The target is a polymorphic toxin type 24 domain-containing protein from Streptomyces.

Target sequence: MPWCGIDLSSATPHSGRFPNSAKPNEVLVRGKHDGSVTAYAVYDDQGLPIKRVDVDPDSKPHGGVPAPHVLETTRNVNPKTGQTFLTWKKMPRPARPDELPQ

Starting nanobody, numbered sequentially along the chain: QVQLQESGGGLVQAGGSLRLSCAASGTDIRNYFAGWYRQAPGKERELVASILTSGIPFYADSVKGRFTISRDNAKNTVYLQMNSLKPEDTAVYYCAVRERVKYYEKTRDDYWGQGTQVTVSS

All structures and binding effects here are a model's predictions, presumably reasonable but never measured.

What happens with valine in place of the nanobody's Arg98 and arginine in place of Tyr103, both in CDR3? Arg98 touches the target's Trp3 and hydrogen-bonds to Gln102; Tyr103 lies against Pro13, Val29, Gly31 and Gly35.

The candidate ranks worse than its parent sequence and has no reliable pose. Putting a charge on a largely nonpolar patch may contribute.

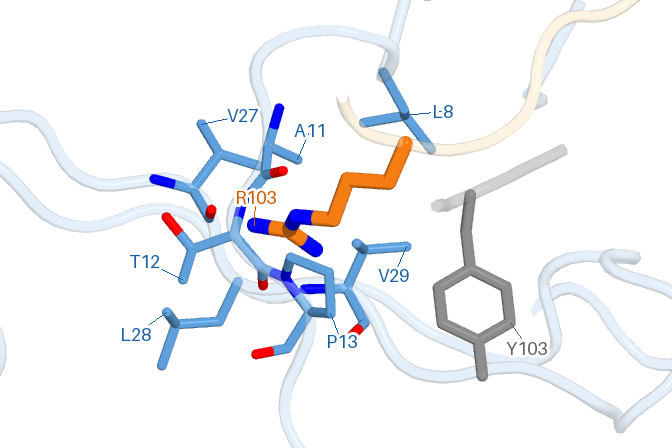
Arginine in place of Tyr103, overlaid on the parent's pose near target Pro13 and Val29 (old side chain gray, new orange, target blue). These views use one predicted model apiece and draw its polar contacts as dashes; the discussion ignores those that don't recur across predictions.

What about serine in place of CDR1's Phe33, which meets the target's Trp3 and Gln102, and glycine in place of CDR3's Lys102, which meets Gly35?

Binding is predicted to weaken, and the placement is uncertain. Both substitutions strip away packing surface.

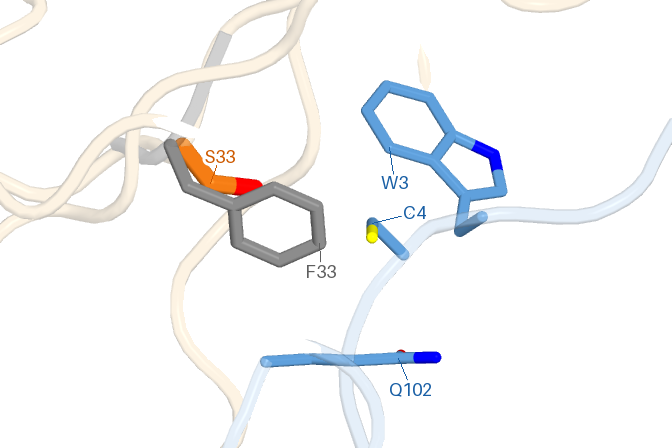
Serine in place of Phe33, with target Trp3, Cys4 and Gln102.

How does arginine fare in place of both Phe33 and Lys102?

This also ranks worse, without a dependable pose. Lysine to arginine keeps the charge, so suspicion falls on the new charge beside the target's Trp3.

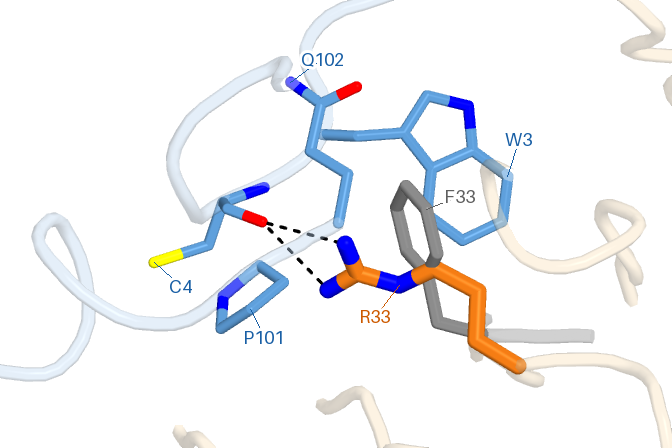
Arginine in place of Phe33, with target Trp3, Cys4 and Gln102.

In CDR2, Leu52 touches the target's Leu100 and Phe58 its Cys4. What follows from phenylalanine in place of Leu52 and aspartate in place of Phe58?

The candidate ranks far better and becomes the parent sequence. Phe52 spans the target's Cys4, Gly5, Pro97, Leu100 and Pro101, while Asp58 touches Cys4 and Pro97. The ring plausibly fills a nonpolar surface that leucine only skirts, though either substitution could contribute.

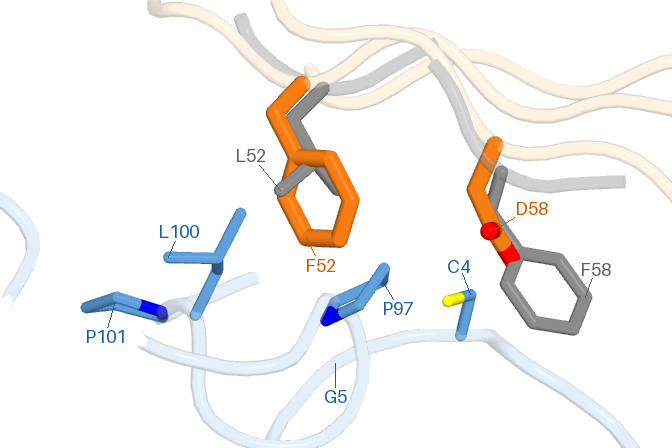
Phenylalanine in place of Leu52 and aspartate in place of Phe58, with target Cys4, Pro97 and Leu100.

What about tyrosine in place of that Phe52, plus arginine in place of Phe33, now against the target's Trp3 and Cys4?

Predicted binding weakens sharply, and no trustworthy pose emerges. Both substitutions bring polar groups to nonpolar contacts.

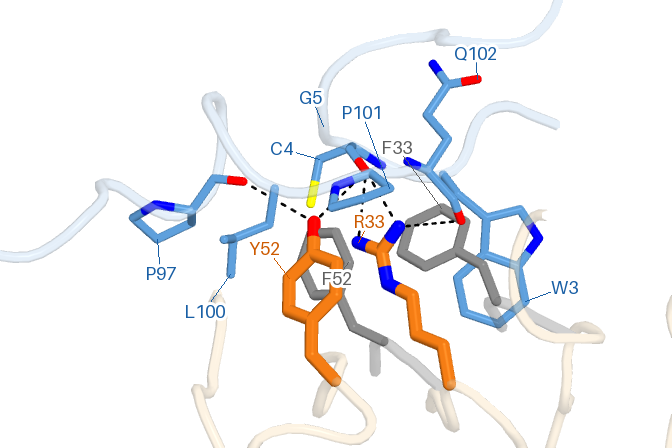
Tyrosine in place of Phe52 and arginine in place of Phe33, with target Trp3, Cys4 and Leu100.

CDR2's Ile56 contacts the target's Pro68 and Leu100, and CDR3's Val101 its Ser9. What do tyrosine in place of Ile56 and arginine in place of Val101 do?

They rank worse. Arg101 still touches Ser9, but Tyr56 trades its partners for Pro97, and Phe52 loses Pro97 and Pro101. The added ring may crowd its neighbor.

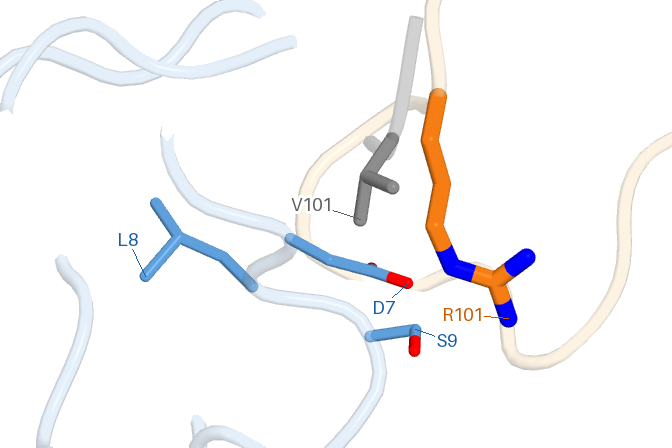
Arginine in place of Val101, with target Asp7, Leu8 and Ser9.

In CDR3, Tyr104 rests on the target's Gly35 and Glu105 grazes Ser9. How do lysine in place of Tyr104 and proline in place of Glu105 compare?

The candidate ranks much worse. Lys104 only brushes the target's Pro13 and Pro105 grazes Ser9. Although Val101 gains contacts, losing the ring or constraining the loop may cost more.

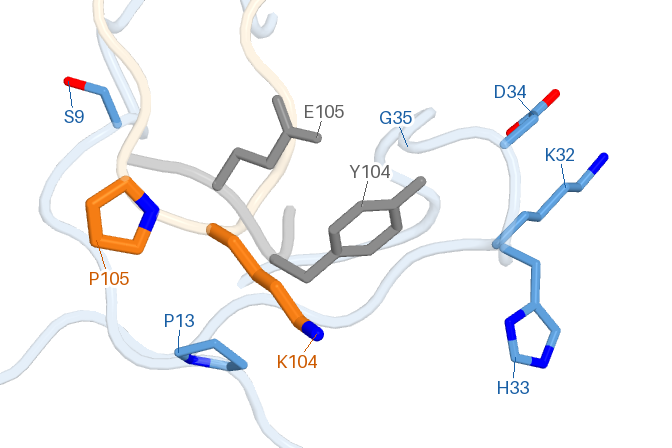
Lysine in place of Tyr104 and proline in place of Glu105, with target Ser9, Pro13 and Gly35.

What about lysine in place of Arg98, the partner of the target's Trp3 and Gln102, with isoleucine in place of Val101, beside Ser9?

Binding is predicted to weaken. Ile101 adds the target's Asp7, while Lys98 keeps Trp3 but loses Gln102. That missing hydrogen bond is one possible cause, and extra bulk at 101 another.

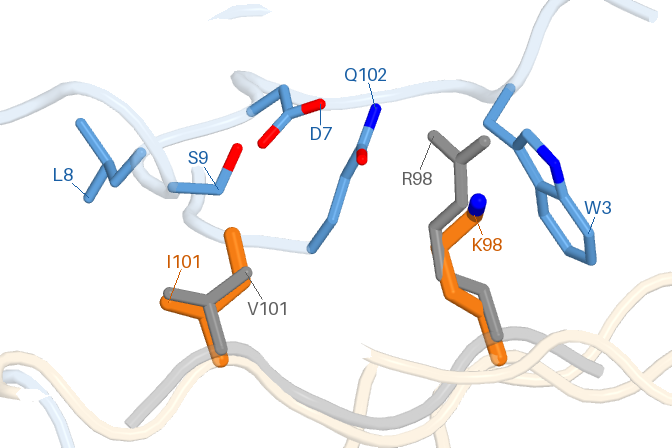
Isoleucine in place of Val101 and lysine in place of Arg98, with target Trp3, Asp7 and Gln102.

Phe52 covers the target's Cys4 and Leu100 patch. What if leucine returns in its place, with histidine in place of Arg98, beside Trp3?

The ranking drops steeply and the pose is unreliable. Losing the ring is a plausible cause, though histidine also lacks arginine's reach.

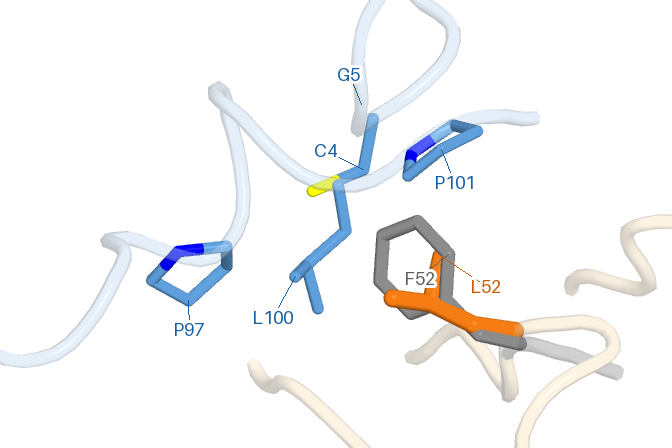
Leucine in place of Phe52, overlaid on the parent's pose near target Cys4, Pro97 and Leu100.

CDR3's Arg108 forms a salt bridge with the target's Asp7 and a hydrogen bond with Gln102, while Asp110 touches Trp3. What comes of leucine in place of Arg108 and asparagine in place of Asp110?

This ranks far worse, with no credible placement. Leucine can make neither polar interaction, which may explain the loss.

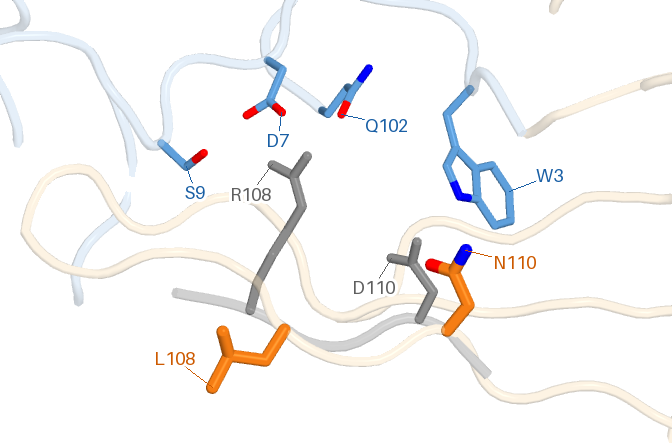
Leucine in place of Arg108 and asparagine in place of Asp110, with target Trp3, Asp7 and Gln102.

And asparagine in place of CDR3's Lys106, which hydrogen-bonds to the backbone of the target's Ala11, with phenylalanine in place of Asp110, beside Trp3?

Predicted binding is far weaker, and the pose doubtful. Asparagine may fall short of that backbone, or the ring may fit poorly.

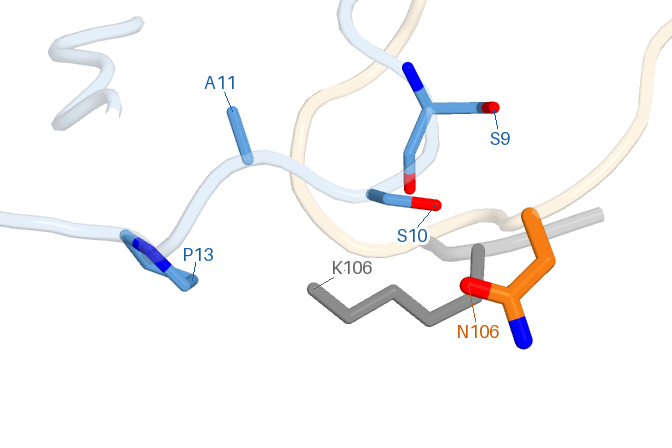
Asparagine in place of Lys106, with target Ser9, Ser10 and Ala11.

Phe33 and Asp110 both touch the target's Trp3. What happens with leucine in place of Phe33 and tyrosine in place of Asp110?

The candidate ranks worse. Both new residues merely graze Trp3, and framework Leu47 loses the target's Cys4, suggesting a loosened fit.

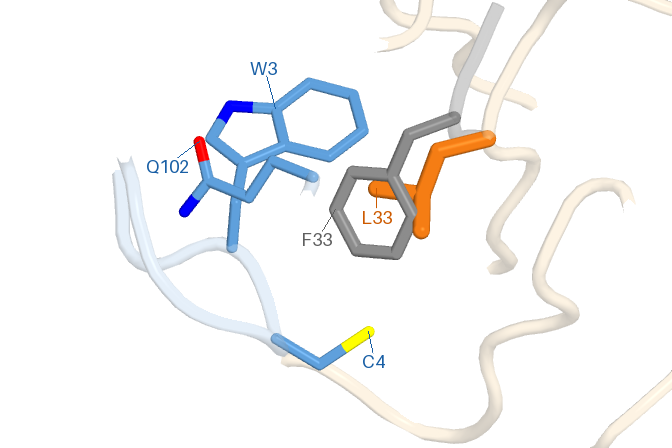
Leucine in place of Phe33, with target Trp3, Cys4 and Gln102.

What if leucine in place of Phe33 comes instead with alanine in place of Val101, the neighbor of the target's Ser9?

This ranks better and becomes the parent sequence. Leu33 sits against the target's Trp3 and Gln102, Ala101 skims Gly35, and Trp3 gains contact with framework Tyr37 and a hydrogen bond with Asp110. Leucine is evidently tolerated, which points to Tyr110 as the previous candidate's problem, unless Ala101 compensates here.

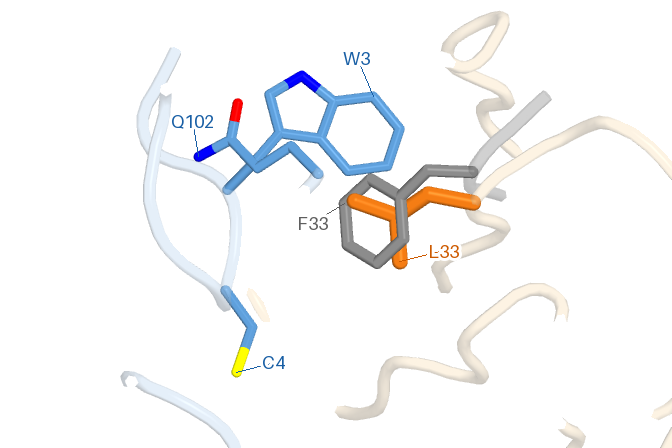
Leucine in place of Phe33, with target Trp3, Cys4 and Gln102.

How about tyrosine in place of that Leu33, with tryptophan in place of CDR3's Val97, which hardly reaches the target's Trp3?

Binding is predicted to weaken greatly. Tyr33 adds a hydrogen bond to the backbone of the target's Cys4, and Trp97 remains marginal, but Tyr37 and Asp110 lose their new interactions with Trp3. The extra bulk may unseat it.

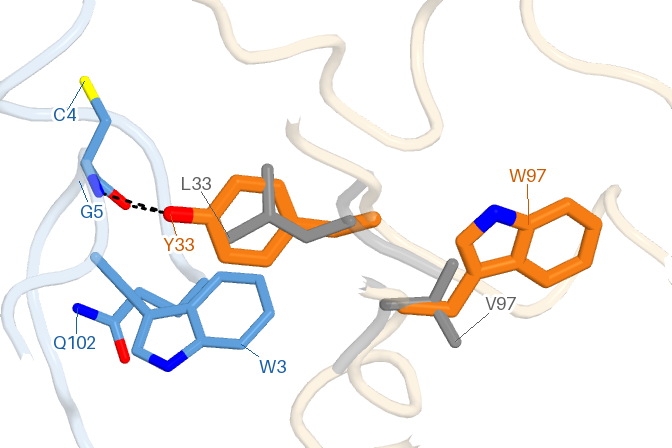
Tyrosine in place of Leu33 and tryptophan in place of Val97, with target Trp3, Cys4 and Gln102.

Ala101 skims the target's Gly35, and Tyr103 covers Pro13, the Val29 to Gly31 strand and Gly35. What do threonine in place of Ala101 and leucine in place of Tyr103 bring?

Binding is predicted to strengthen, giving a new parent sequence. Thr101 meets the target's Leu8 and Val37 and hydrogen-bonds to the backbone of Gln102. Leu103 keeps the strand contacts and a backbone hydrogen bond with Gly35, while Tyr104 takes over Pro13. Threonine's methyl and hydroxyl seem suited to this mixed site, though the credit cannot be separated.

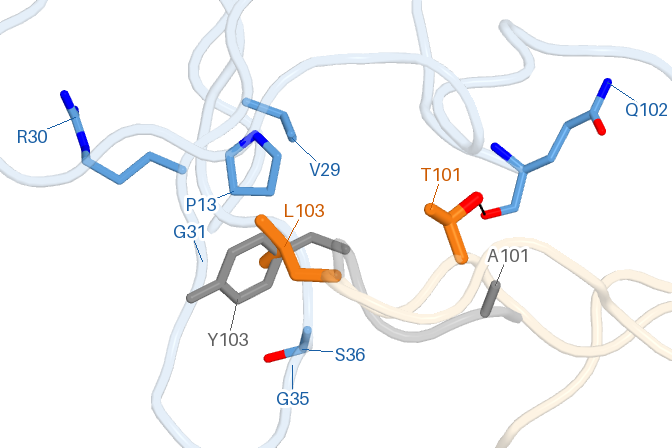
Leucine in place of Tyr103 and threonine in place of Ala101, with target Val29, Gly35 and Gln102.

What about asparagine in place of Leu33, against the target's Trp3 and Gln102, and phenylalanine in place of Asp58, against Cys4 and Pro97?

The pair ranks worse. Phe58 keeps the same partners, but Asn33 retains only Trp3, and Leu47 loses Trp3 and Cys4. A polar amide may support this nonpolar cluster poorly.

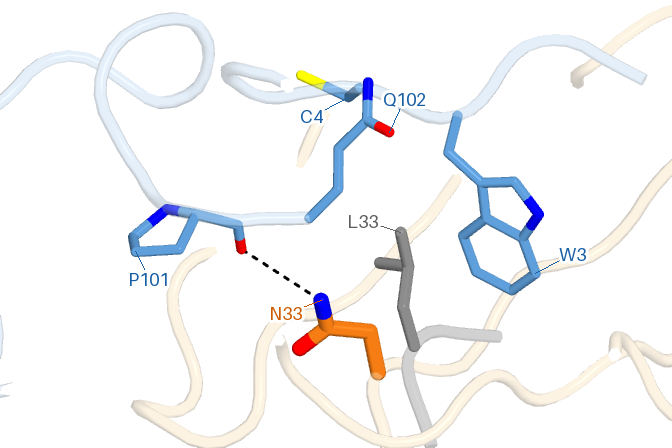
Asparagine in place of Leu33, with target Trp3, Cys4 and Gln102.

What if two original residues return, phenylalanine in place of Leu33, by the target's Trp3, and leucine in place of Phe52, over Cys4 and Leu100?

The result ranks far worse. Phe33 keeps leucine's partners, but Leu52 holds only Leu100, and Leu47 and Ile56 lose contacts. This strengthens the inference that the ring at 52 matters.

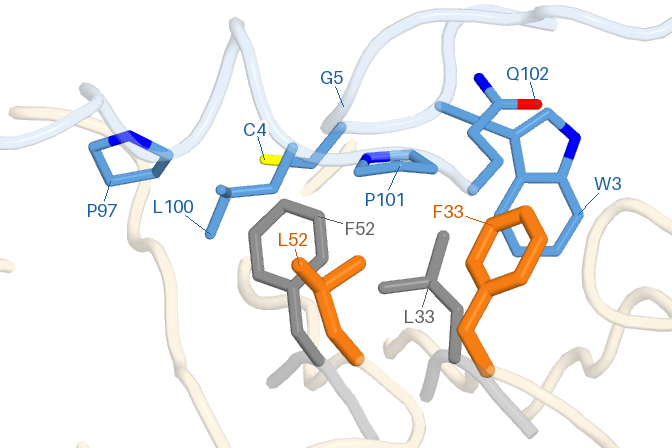
Leucine in place of Phe52 and phenylalanine in place of Leu33, with target Trp3, Cys4 and Leu100.

Val97 grazes the target's Trp3, while Arg98 touches it and bonds to Gln102. How do isoleucine in place of Val97 and lysine in place of Arg98 fare?

The ranking is essentially unchanged, and the parent sequence stays. Ile97 remains peripheral and Lys98 again loses the hydrogen bond. That bond seems dispensable here, so Ile101 may have caused the earlier lysine candidate's decline.

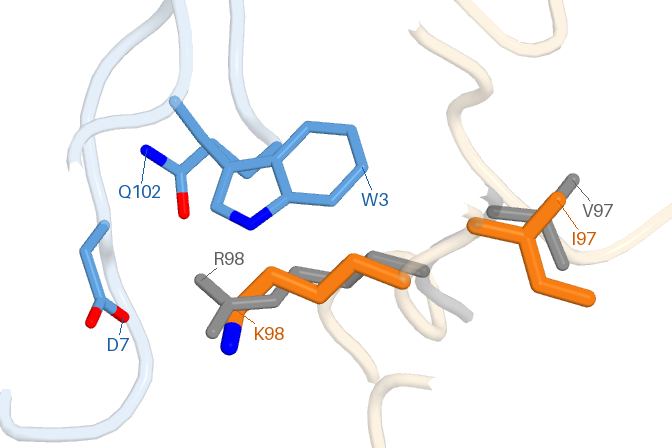
Lysine in place of Arg98 and isoleucine in place of Val97, with target Trp3, Asp7 and Gln102.

The best design carries Leu33, Phe52, Asp58, Thr101 and Leu103, ranks far better than the start, and has a confidently predicted interface: QVQLQESGGGLVQAGGSLRLSCAASGTDIRNYLAGWYRQAPGKERELVASIFTSGIPDYADSVKGRFTISRDNAKNTVYLQMNSLKPEDTAVYYCAVRERTKLYEKTRDDYWGQGTQVTVSS

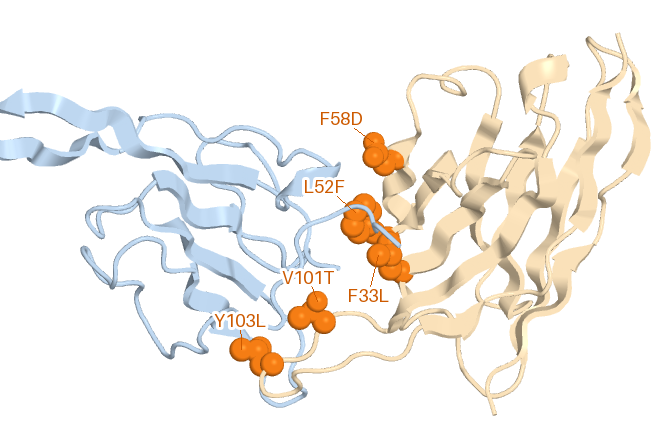
The final complex, target pale blue and nanobody pale orange, with substituted side chains as orange spheres.

The predictions favor a binder that surrounds the target's Trp3, using Leu33, Ala96, Arg98, Asp110 and framework Tyr37 and Leu47, while Arg45 and Trp112 cover Met1. Position 33 appears to suit a nonpolar side chain, and 52 a phenylalanine spanning the target's Cys4, Pro97 and Leu100, flanked by Ile56 and Asp58. In CDR3, they favor a small residue such as threonine at 101, a hydrophobic one at 103 against the target's strand, Tyr104 by Pro13, and Arg108 paired with Asp7.

Judging from paired substitutions, they disfavor polar or charged residues at 33, leucine at 52, long side chains at 101 and aromatic rings at 110. An added hydrogen bond is no guarantee of better predicted binding, especially when the packing around the target's Trp3 suffers.